# Designing a minibinder for HmoA

The target is the heme-degrading monooxygenase HmoA from Actinomycetes, or possibly one domain of it.

Target sequence: MYVAMFWAKVRPEWQNEEYASIGMRMFERASSMPGFVALHKFDVPDGRELAIAYFETAEAMDAWYHDPEHRAVQVLGRQEILEDYTIEILEMTRSYTKSSSTFTHTDEEQRAADRVVGEARAS

The site lies mostly on β-strands and mixes aromatic and aliphatic side chains with polar and charged ones. The binder is a miniprotein of 66 residues.

Starting sequence: MEFTETEDEVRLSIGDLEFIVRDNQLIQRPRDPGDPSTKEFKLSPAQARRFIRLLRRTFRAARRRR

Folding the sequences together gives this model.
């Protein structure tokens, strides 16, 4: 699984409903791409944002990057919307939840866990 | 929003997520301790340095709002 992390500062004149509308349309378009998994977006004070887009493969992420409508928004972002930005591309090495349990442990690890519980309770 | 930096790691909690940079890894997990979901990403040394700067900058921006 591949992840694109986008860290940006939006120019004050673009901290408005027009930018919000562009963002919503880009989310809708990204969510229809083959291999799209999810998008998380966080607003930070001072017009900053963090957006995290998840794709099944590098090819899926590359297809999103080259999407013509996304490319147009990238050009507008670089020219007018954004004061600065950073993009980090990451490959996921590990992902798990309790319910997706390929998790196992040794008897020694179990004994270590039991000692941790005993020490916490004695405190 | 909480930020901590020690000799071994940098950590930022924002929204429903926590980001930890340690040993050239980015660890992302829910802030809810009842949710054990975890994602791990390998970072190059250069990526790790950039991520630490971004986490630190994000916290500083949030703190100016009080």
């Amino acid at each position: 699984m591949y992840v694109a992390m986008f860290w940006a500062k939006v120019r004050p004149e673009w901290q408005n409903e027009e930018y919000a509308s562009i963002g919503m349309r880009m989310f809708e378009r990204a969510s229809s791409m083959p291999g799209f998994v999810a998008l998380h977006k966080f607003d930070v004070p001072d017009g900053r944002e963090l957006a995290i887009a998840y794709f099944e493969t590098a090819e899926a992420m590359d297809a999103w990057y080259h999407d013509p409508e996304h490319r147009a928004v990238q050009v507008l972002g670089r020219q007018e919307i954004l004061e600065d930005y950073t993009i980090e591309i990451l490959e996921m090495t590990r992902s798990y939840t309790k319910s997706s349990s390929t998790f196992t442990h040794t008897d020694e690890e179990q004994r270590a866990a039991d000692r941790v519980v005993g020490e916490a309770r004695a405190s | 929003m909480e930020f901590t930096e020690t000799e071994d790691e940098v950590r930022l909690s924002i929204g429903d997520l926590e980001f930890i940079v340690r040993d050239n890894q980015l660890i992302q997990r829910p802030r809810d301790p009842g949710d054990p979901s975890t994602k791990e990403f390998k970072l190059s040394p250069a990526q790790a340095r950039r991520f630490i700067r971004l986490l630190r900058r994000t916290f500083r921006a949030a703190r100016r709002r009080r």

Every structure and outcome here is a computer prediction, with nothing measured. Each variant is built on the best design so far, called the current lead. Substituted residues always belong to the binder, and the partners they contact belong to the target.

## 1. Positions 51 and 54

The first variant puts leucine in place of Phe51 and arginine in place of Leu54, both in the binder's helix. The starting design cannot be placed reliably on the target, so its contacts are unknown.

With these substitutions, predicted binding is stronger, and the variant becomes the current lead. Leu51 rests on the target's Met5 and Trp7, while Arg54 lies against Trp7 and hydrogen-bonds to Thr86. Arginine plausibly suits this spot because its long stem can cover a ring while its tip reaches a polar partner.

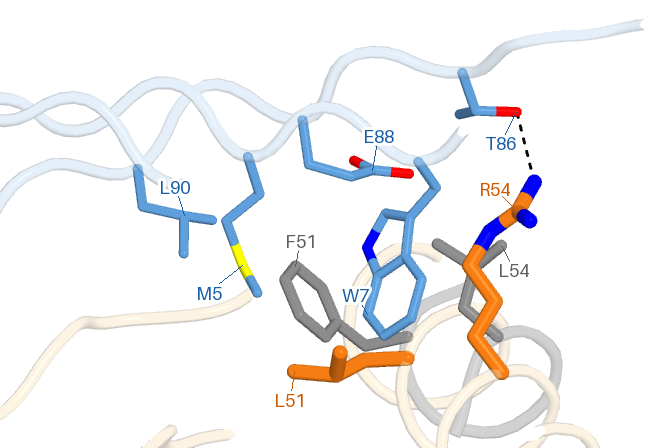
Leucine at 51 and arginine at 54 near target Met5, Trp7 and Thr86, with old side chains gray, new ones orange and target residues blue. Here and below, any dashes link polar atoms that lie close in one sampled model; only those that persist from model to model count as bonds in the text.

## 2. Positions 36 and 54

Histidine goes in place of Pro36, a loop residue touching target Lys98, and tryptophan in place of Arg54, which meets Trp7 and Thr86.

The modelled pair appears to impair binding severely, leaving no dependable complex. Tryptophan may be a poor match for arginine's polar surroundings, though losing proline could also loosen the loop.

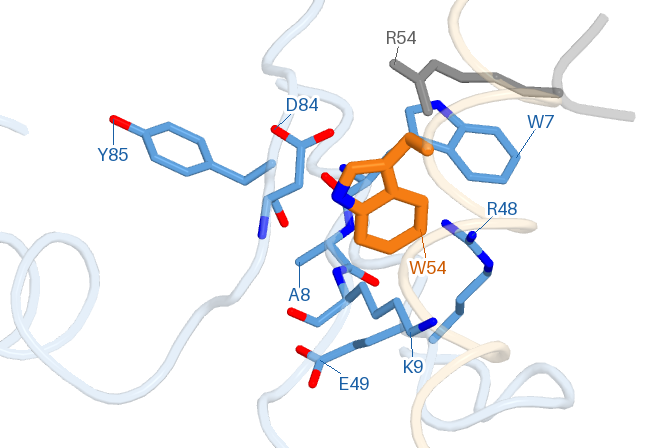
Tryptophan at 54, overlaid on the earlier design's pose, near target Trp7, Arg48 and Asp84.

## 3. Positions 39 and 54

Glutamate goes in place of Lys39, a strand residue lying against target Tyr54 and Met92, and leucine in place of Arg54, the partner of Trp7 and Thr86.

Predicted affinity drops sharply, and the binder again has no reliable placement. Removal of Arg54 is the common thread with variant 2, but the charge reversal at 39 may contribute.

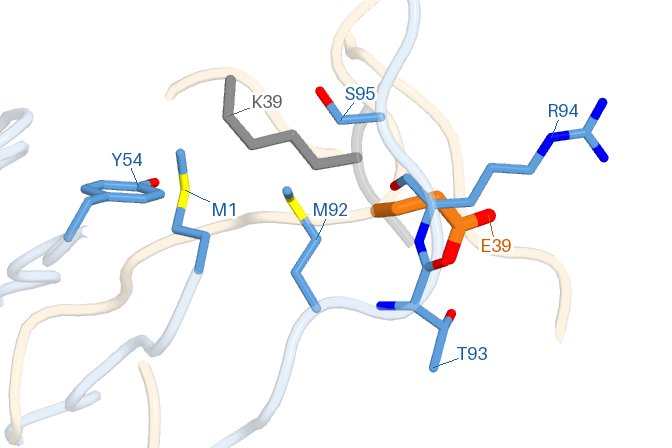
Glutamate at 39, overlaid on the earlier design's pose, near target Met1, Tyr54 and Met92.

## 4. Positions 38 and 39

This variant has phenylalanine in place of Thr38, which touches target Tyr96 and pairs with its backbone, and leucine in place of Lys39, beside Tyr54 and Met92.

Modelled in complex with the target, it is seemingly a stronger binder and takes the lead. Phe38 keeps the backbone hydrogen bond and spreads across Arg94, Ser95 and Tyr96, while Leu39 meets the target's Met1 and Tyr54. Binder Glu40 gains a salt bridge to Arg94, and binder Pro36 trades Lys98 for Tyr96. Together, the substitutions probably bury more surface around the paired strands.

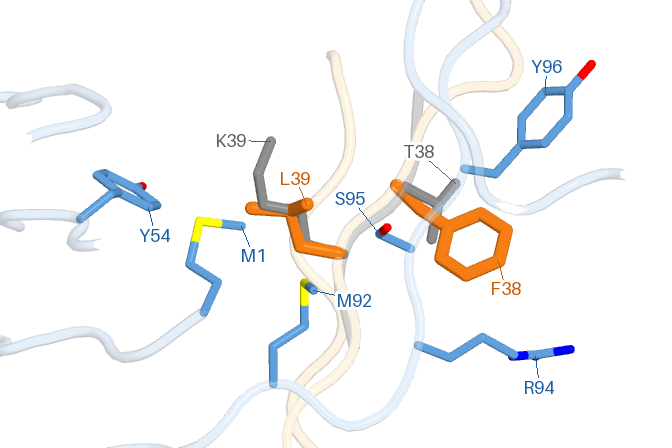
Phenylalanine at 38 and leucine at 39 near target Met1, Tyr54, Arg94 and Tyr96.

## 5. Positions 26 and 38

Valine goes in place of Leu26, which grazes target Met5 and Leu90, and histidine in place of Phe38, which spans Arg94 to Tyr96.

The variant's computed affinity is seemingly lower than the current lead's. Val26 makes no lasting contact, His38 retains only Tyr96, and binder Glu40 loses its salt bridge. The smaller, more polar ring may cover the target strand less well, although valine could share the blame.

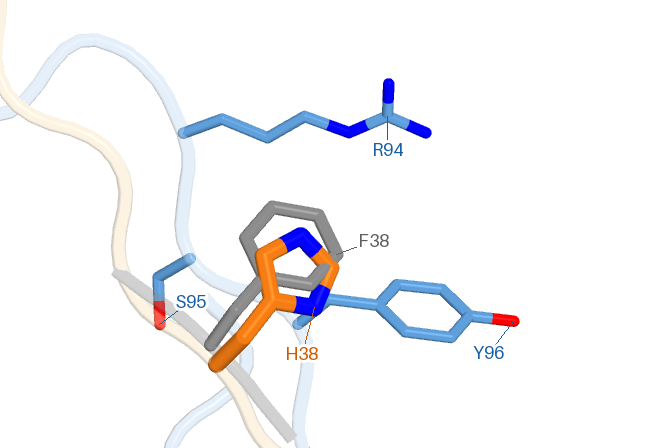
Histidine at 38 near target Arg94, Ser95 and Tyr96.

## 6. Positions 40 and 65

Tryptophan goes in place of Glu40, which bonds to target Thr93 and Arg94 through both backbone and side chain, and isoleucine in place of Arg65, which touches Pro45.

After these substitutions, the binder is predicted to hold on more loosely than the current lead. Trp40 preserves the backbone pairing but loses the salt bridge and the other hydrogen bonding to Thr93, while Ile65 leaves Pro45. Bulk apparently cannot replace a well-placed carboxylate.

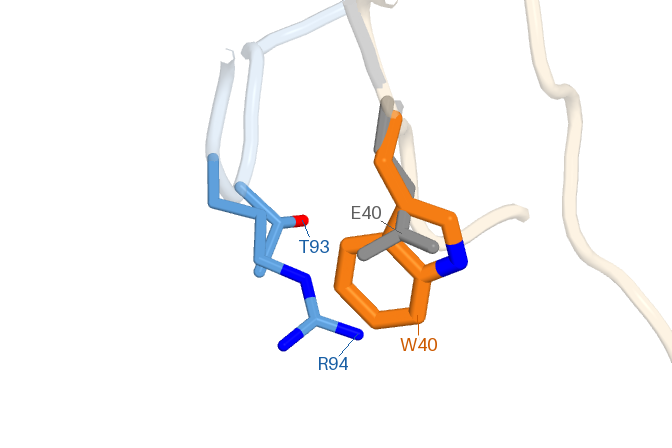
Tryptophan at 40 near target Thr93 and Arg94.

## 7. Positions 14 and 39

Proline goes in place of both Ile14, which rests on target Phe42, and Leu39, which meets target Met1 and Tyr54.

With these prolines, predicted binding is far weaker than for the current lead, and no trustworthy complex emerges. Both positions lie in strands, which proline probably disrupts because it restricts the backbone and lacks an amide hydrogen.

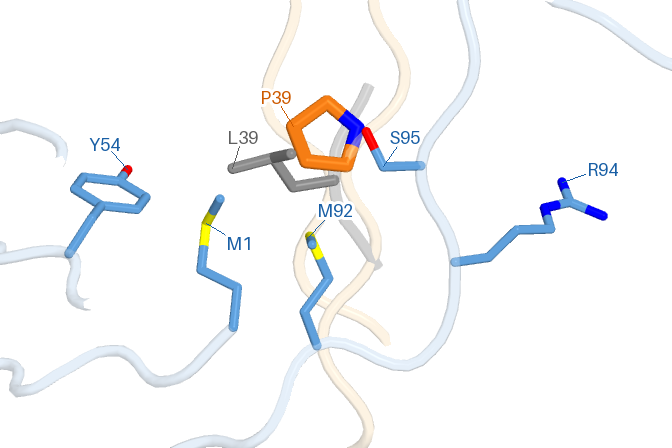
Proline at 39 near target Met1, Tyr54 and Met92.

## 8. Positions 37 and 38

Lysine goes in place of Ser37, which touches target Thr97, and histidine in place of Phe38, which covers Arg94 to Tyr96.

In the model, this combination appears to impair binding. Lys37 still touches Thr97, but His38 again gives up Arg94 and Ser95. Seeing the same loss with a different companion substitution strengthens the case for phenylalanine.

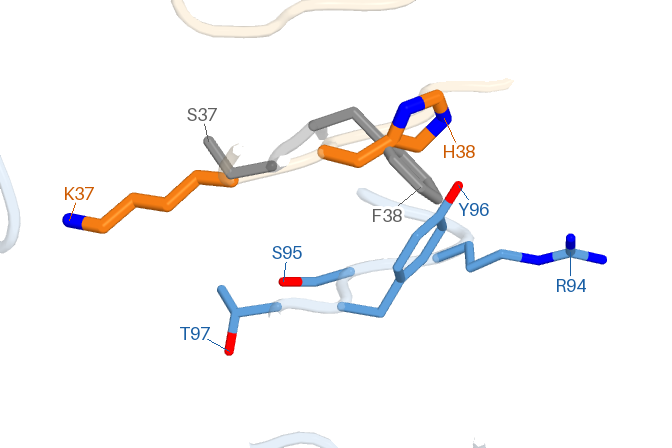
Lysine at 37 and histidine at 38 near target Arg94 to Thr97.

## 9. Positions 38 and 39

Threonine goes in place of Phe38, which lies along target Arg94 to Tyr96, and arginine in place of Leu39, which touches target Met1 and Tyr54.

Predicted affinity goes down. Arg39 keeps leucine's partners and adds Met92, whereas Thr38 holds only Tyr96. The missing ring is a likely cause, though the added charge may matter too.

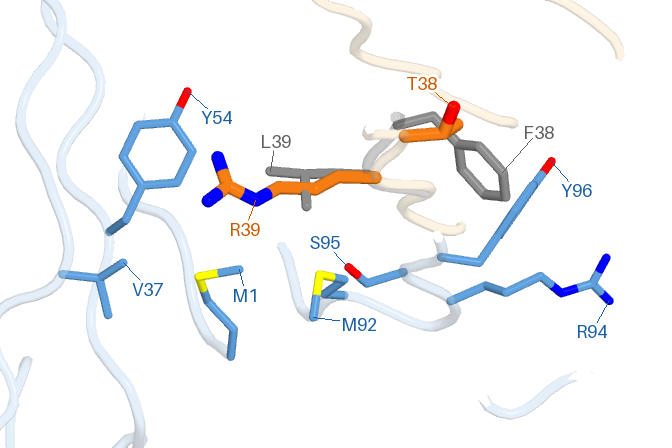
Threonine at 38 and arginine at 39 near target Met1, Tyr54, Met92 and Tyr96.

## 10. Positions 15 and 40

Leucine goes in place of Gly15, a loop residue brushing target Phe42, and aspartate in place of Glu40, the partner of Thr93 and Arg94.

Modelled with the target, this variant is seemingly a much weaker binder, with no settled pose from which to read contacts. The loop may need backbone angles that favor glycine, and aspartate shortens the reach of the acid.

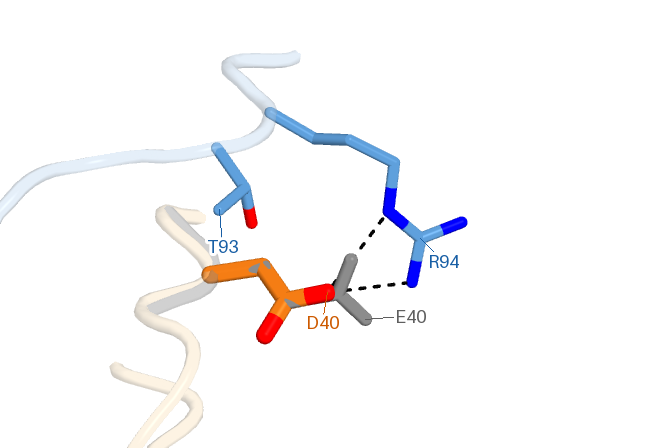
Aspartate at 40 near target Thr93 and Arg94.

## 11. Positions 40 and 65

Aspartate again goes in place of Glu40, beside target Thr93 and Arg94, now with asparagine in place of Arg65, beside Pro45.

Computed affinity is seemingly lower than the current lead's. Asp40 keeps the salt bridge but loses a hydrogen bond to Thr93, and Asn65 loses Pro45. Either could explain the decline. Because this complex stays defined, the larger loss in variant 10 probably involves replacing Gly15.

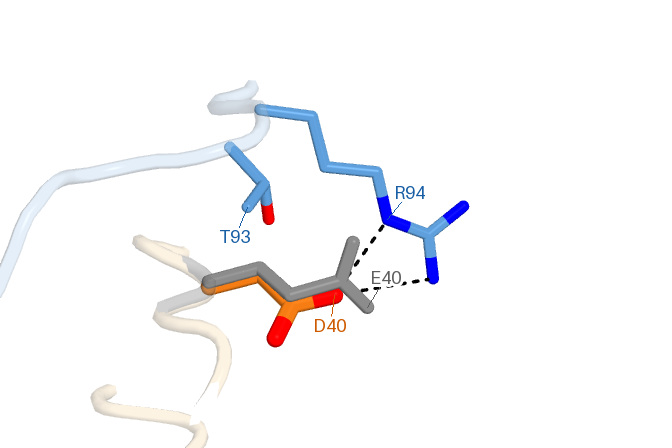
Aspartate in place of Glu40, beside target Thr93 and Arg94.

## 12. Positions 55 and 57

In the helix, methionine goes in place of Leu55, which only skims target Trp7, and glutamate in place of Arg57, which sits near the similarly charged Arg48.

After these substitutions, the binder is expected to hold on much more tightly, and it becomes the current lead. Met55 settles against Trp7, and Glu57 forms a salt bridge with Arg48, despite lying near the target's acidic Asp84. Binder Phe19 and Leu26 also close onto Met5. Turning repulsion into attraction and improving nonpolar packing probably both help, but their shares cannot be separated.

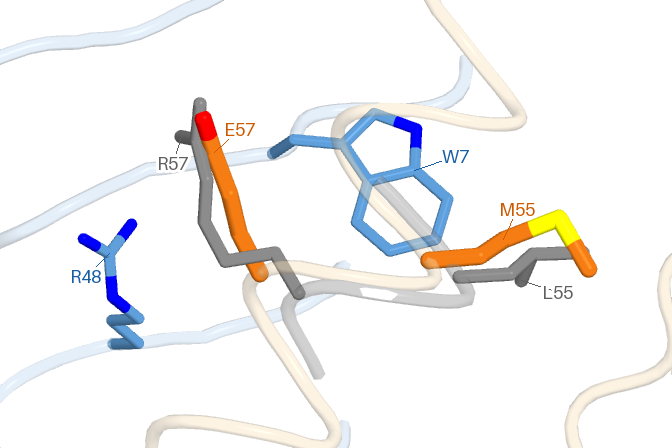
Methionine at 55 and glutamate at 57 near target Trp7 and Arg48.

## 13. Positions 38 and 54

Proline goes in place of Phe38, on target Arg94 to Tyr96, and lysine in place of Arg54, which now bridges to Asp84 as well as contacting Trp7 and Thr86.

Predicted affinity falls steeply. Pro38 loses the backbone bond to Tyr96, and binder residues 36 and 37 lose their contacts. Lys54 keeps Trp7 and Asp84 but misses Thr86. Broken strand pairing probably accounts for much of the loss.

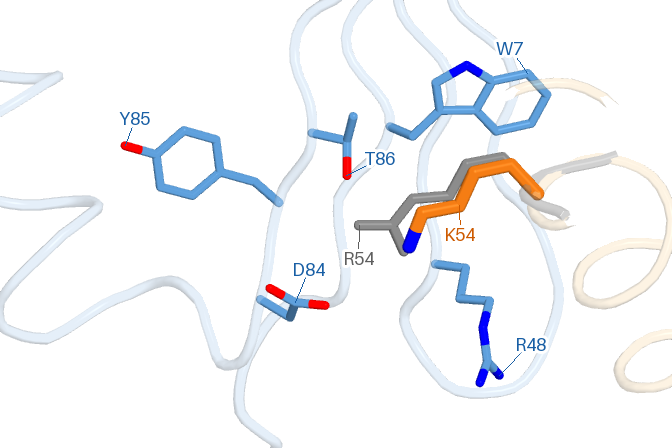
Lysine at 54 near target Trp7, Asp84 and Thr86.

## 14. Positions 38 and 54

Threonine goes in place of Phe38, along target Arg94 to Tyr96, and leucine in place of Arg54, which engages Trp7, Asp84 and Thr86.

With this pair, predicted binding is weaker than for the current lead. Thr38 keeps only its backbone bond. Leu54 touches Trp7 and Thr86 without polar bonds, and binder Glu40 and Glu57 lose their salt bridges. Unlike earlier Leu54 designs, this one has a defined pose, perhaps supported by the substitutions adopted since.

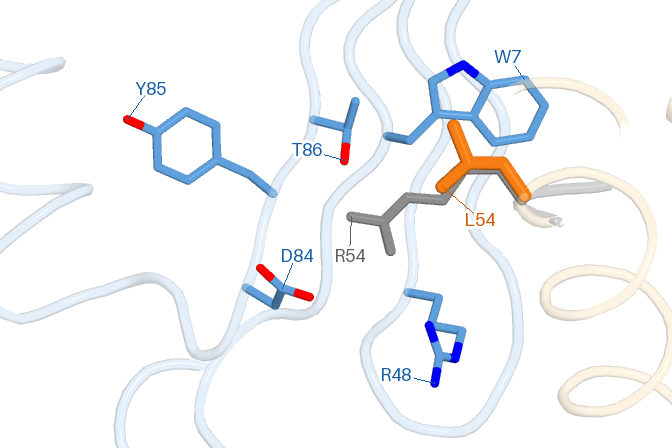
Leucine at 54 near target Trp7, Asp84 and Thr86.

## 15. Positions 42, 43 and 65

Arginine goes in place of Lys42, which grazes target Glu91 and Thr93. Alanine goes in place of both Leu43, lightly touching Leu90, and Arg65, resting on Pro45.

The modelled trio appears to enhance binding, and the variant takes the lead. Arg42 makes a backbone hydrogen bond and a salt bridge with Glu91 and lies against Thr93, while both alanines keep their predecessors' contacts. Extended strand pairing is a plausible explanation, although arginine is not tested alone.

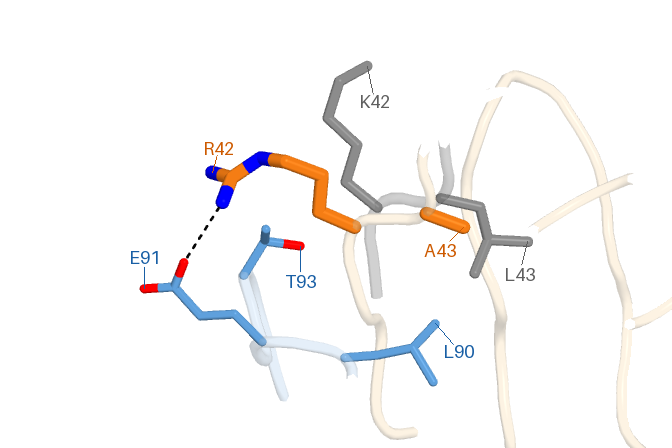
Arginine at 42 and alanine at 43 near target Leu90, Glu91 and Thr93.

## 16. Positions 19 and 48

Leucine goes in place of Phe19, which contacts target Met5 and Ile52, and glutamate in place of Ala48, which has no regular partner.

Modelled in the complex, this variant is seemingly no different as a binder, so the lead stands. Leu19 keeps Met5 and exchanges Ile52 for Trp7, while Glu48 stays off the target. One nonpolar contact may compensate for another.

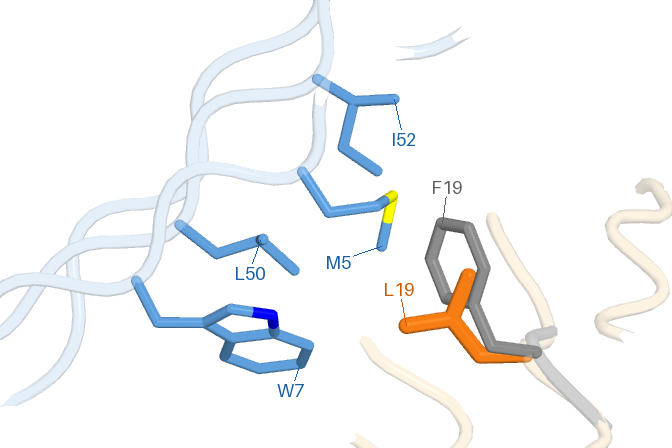
Leucine at 19 near target Met5, Trp7, Leu50 and Ile52.

## 17. Positions 7 and 31

Proline goes in place of Glu7 and alanine in place of Arg31, both loop residues without persistent target contacts.

Predicted affinity is seemingly about the same, and the current lead is retained. Neither new residue engages the target. Proline is probably tolerated here because it occupies a loop away from the interface.

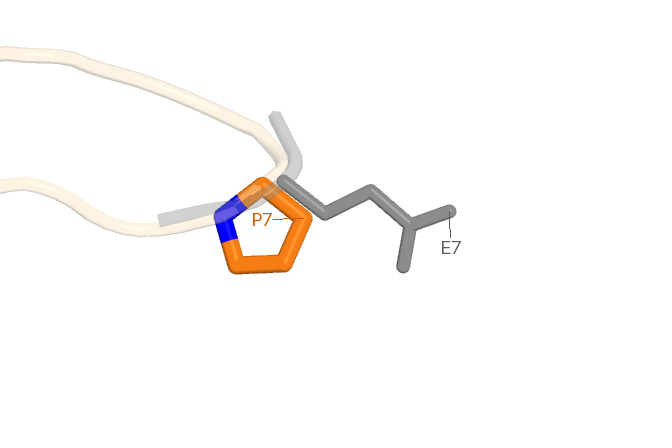
Proline at 7, with no target residue close enough to draw.

## What HmoA asks of a binder

The best design is variant 15, predicted to bind far better than the start. It carries the substitutions from variants 1, 4, 12 and 15.

Final sequence: MEFTETEDEVRLSIGDLEFIVRDNQLIQRPRDPGDPSFLEFRASPAQARRLIRRMRETFRAARRAR

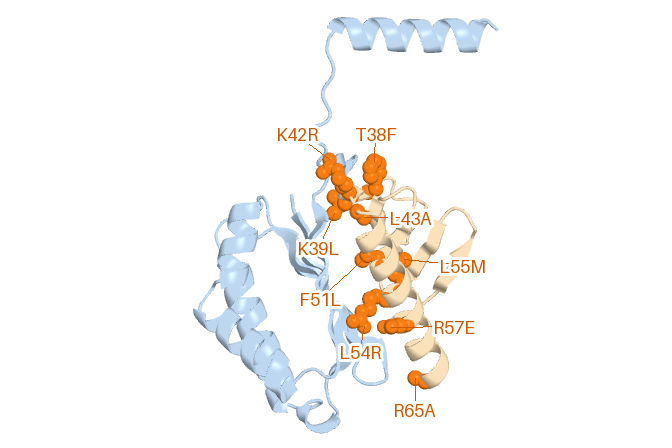
The final complex, with the target pale blue, the binder pale orange and side chains that differ from the start as orange spheres.

The predictions favor a binder strand paired with the target's Glu91 to Tyr96. Along it, they prefer a broad nonpolar ring at 38, accompanied by leucine at 39, glutamate at 40 for target Arg94, and arginine at 42 for target Glu91. Binder Phe41, never varied, packs on target Val3 and Leu90 to Met92.

In the binder's helix, they favor flexible nonpolar side chains at 51 and 55 around target Trp7, arginine at 54 to reach Trp7, Asp84 and Thr86, and an acid at 57 facing Arg48. Nonpolar binder residues at 14, 17, 19 and 26 cover the target's Phe42, Met5 and their neighbors.

Because the substitutions come in groups, these individual preferences remain inferences. The predictions argue against proline in interface strands, a bulky replacement for Gly15, smaller or more polar residues at 38, replacing Glu40 or Arg54, and a positive charge at 57.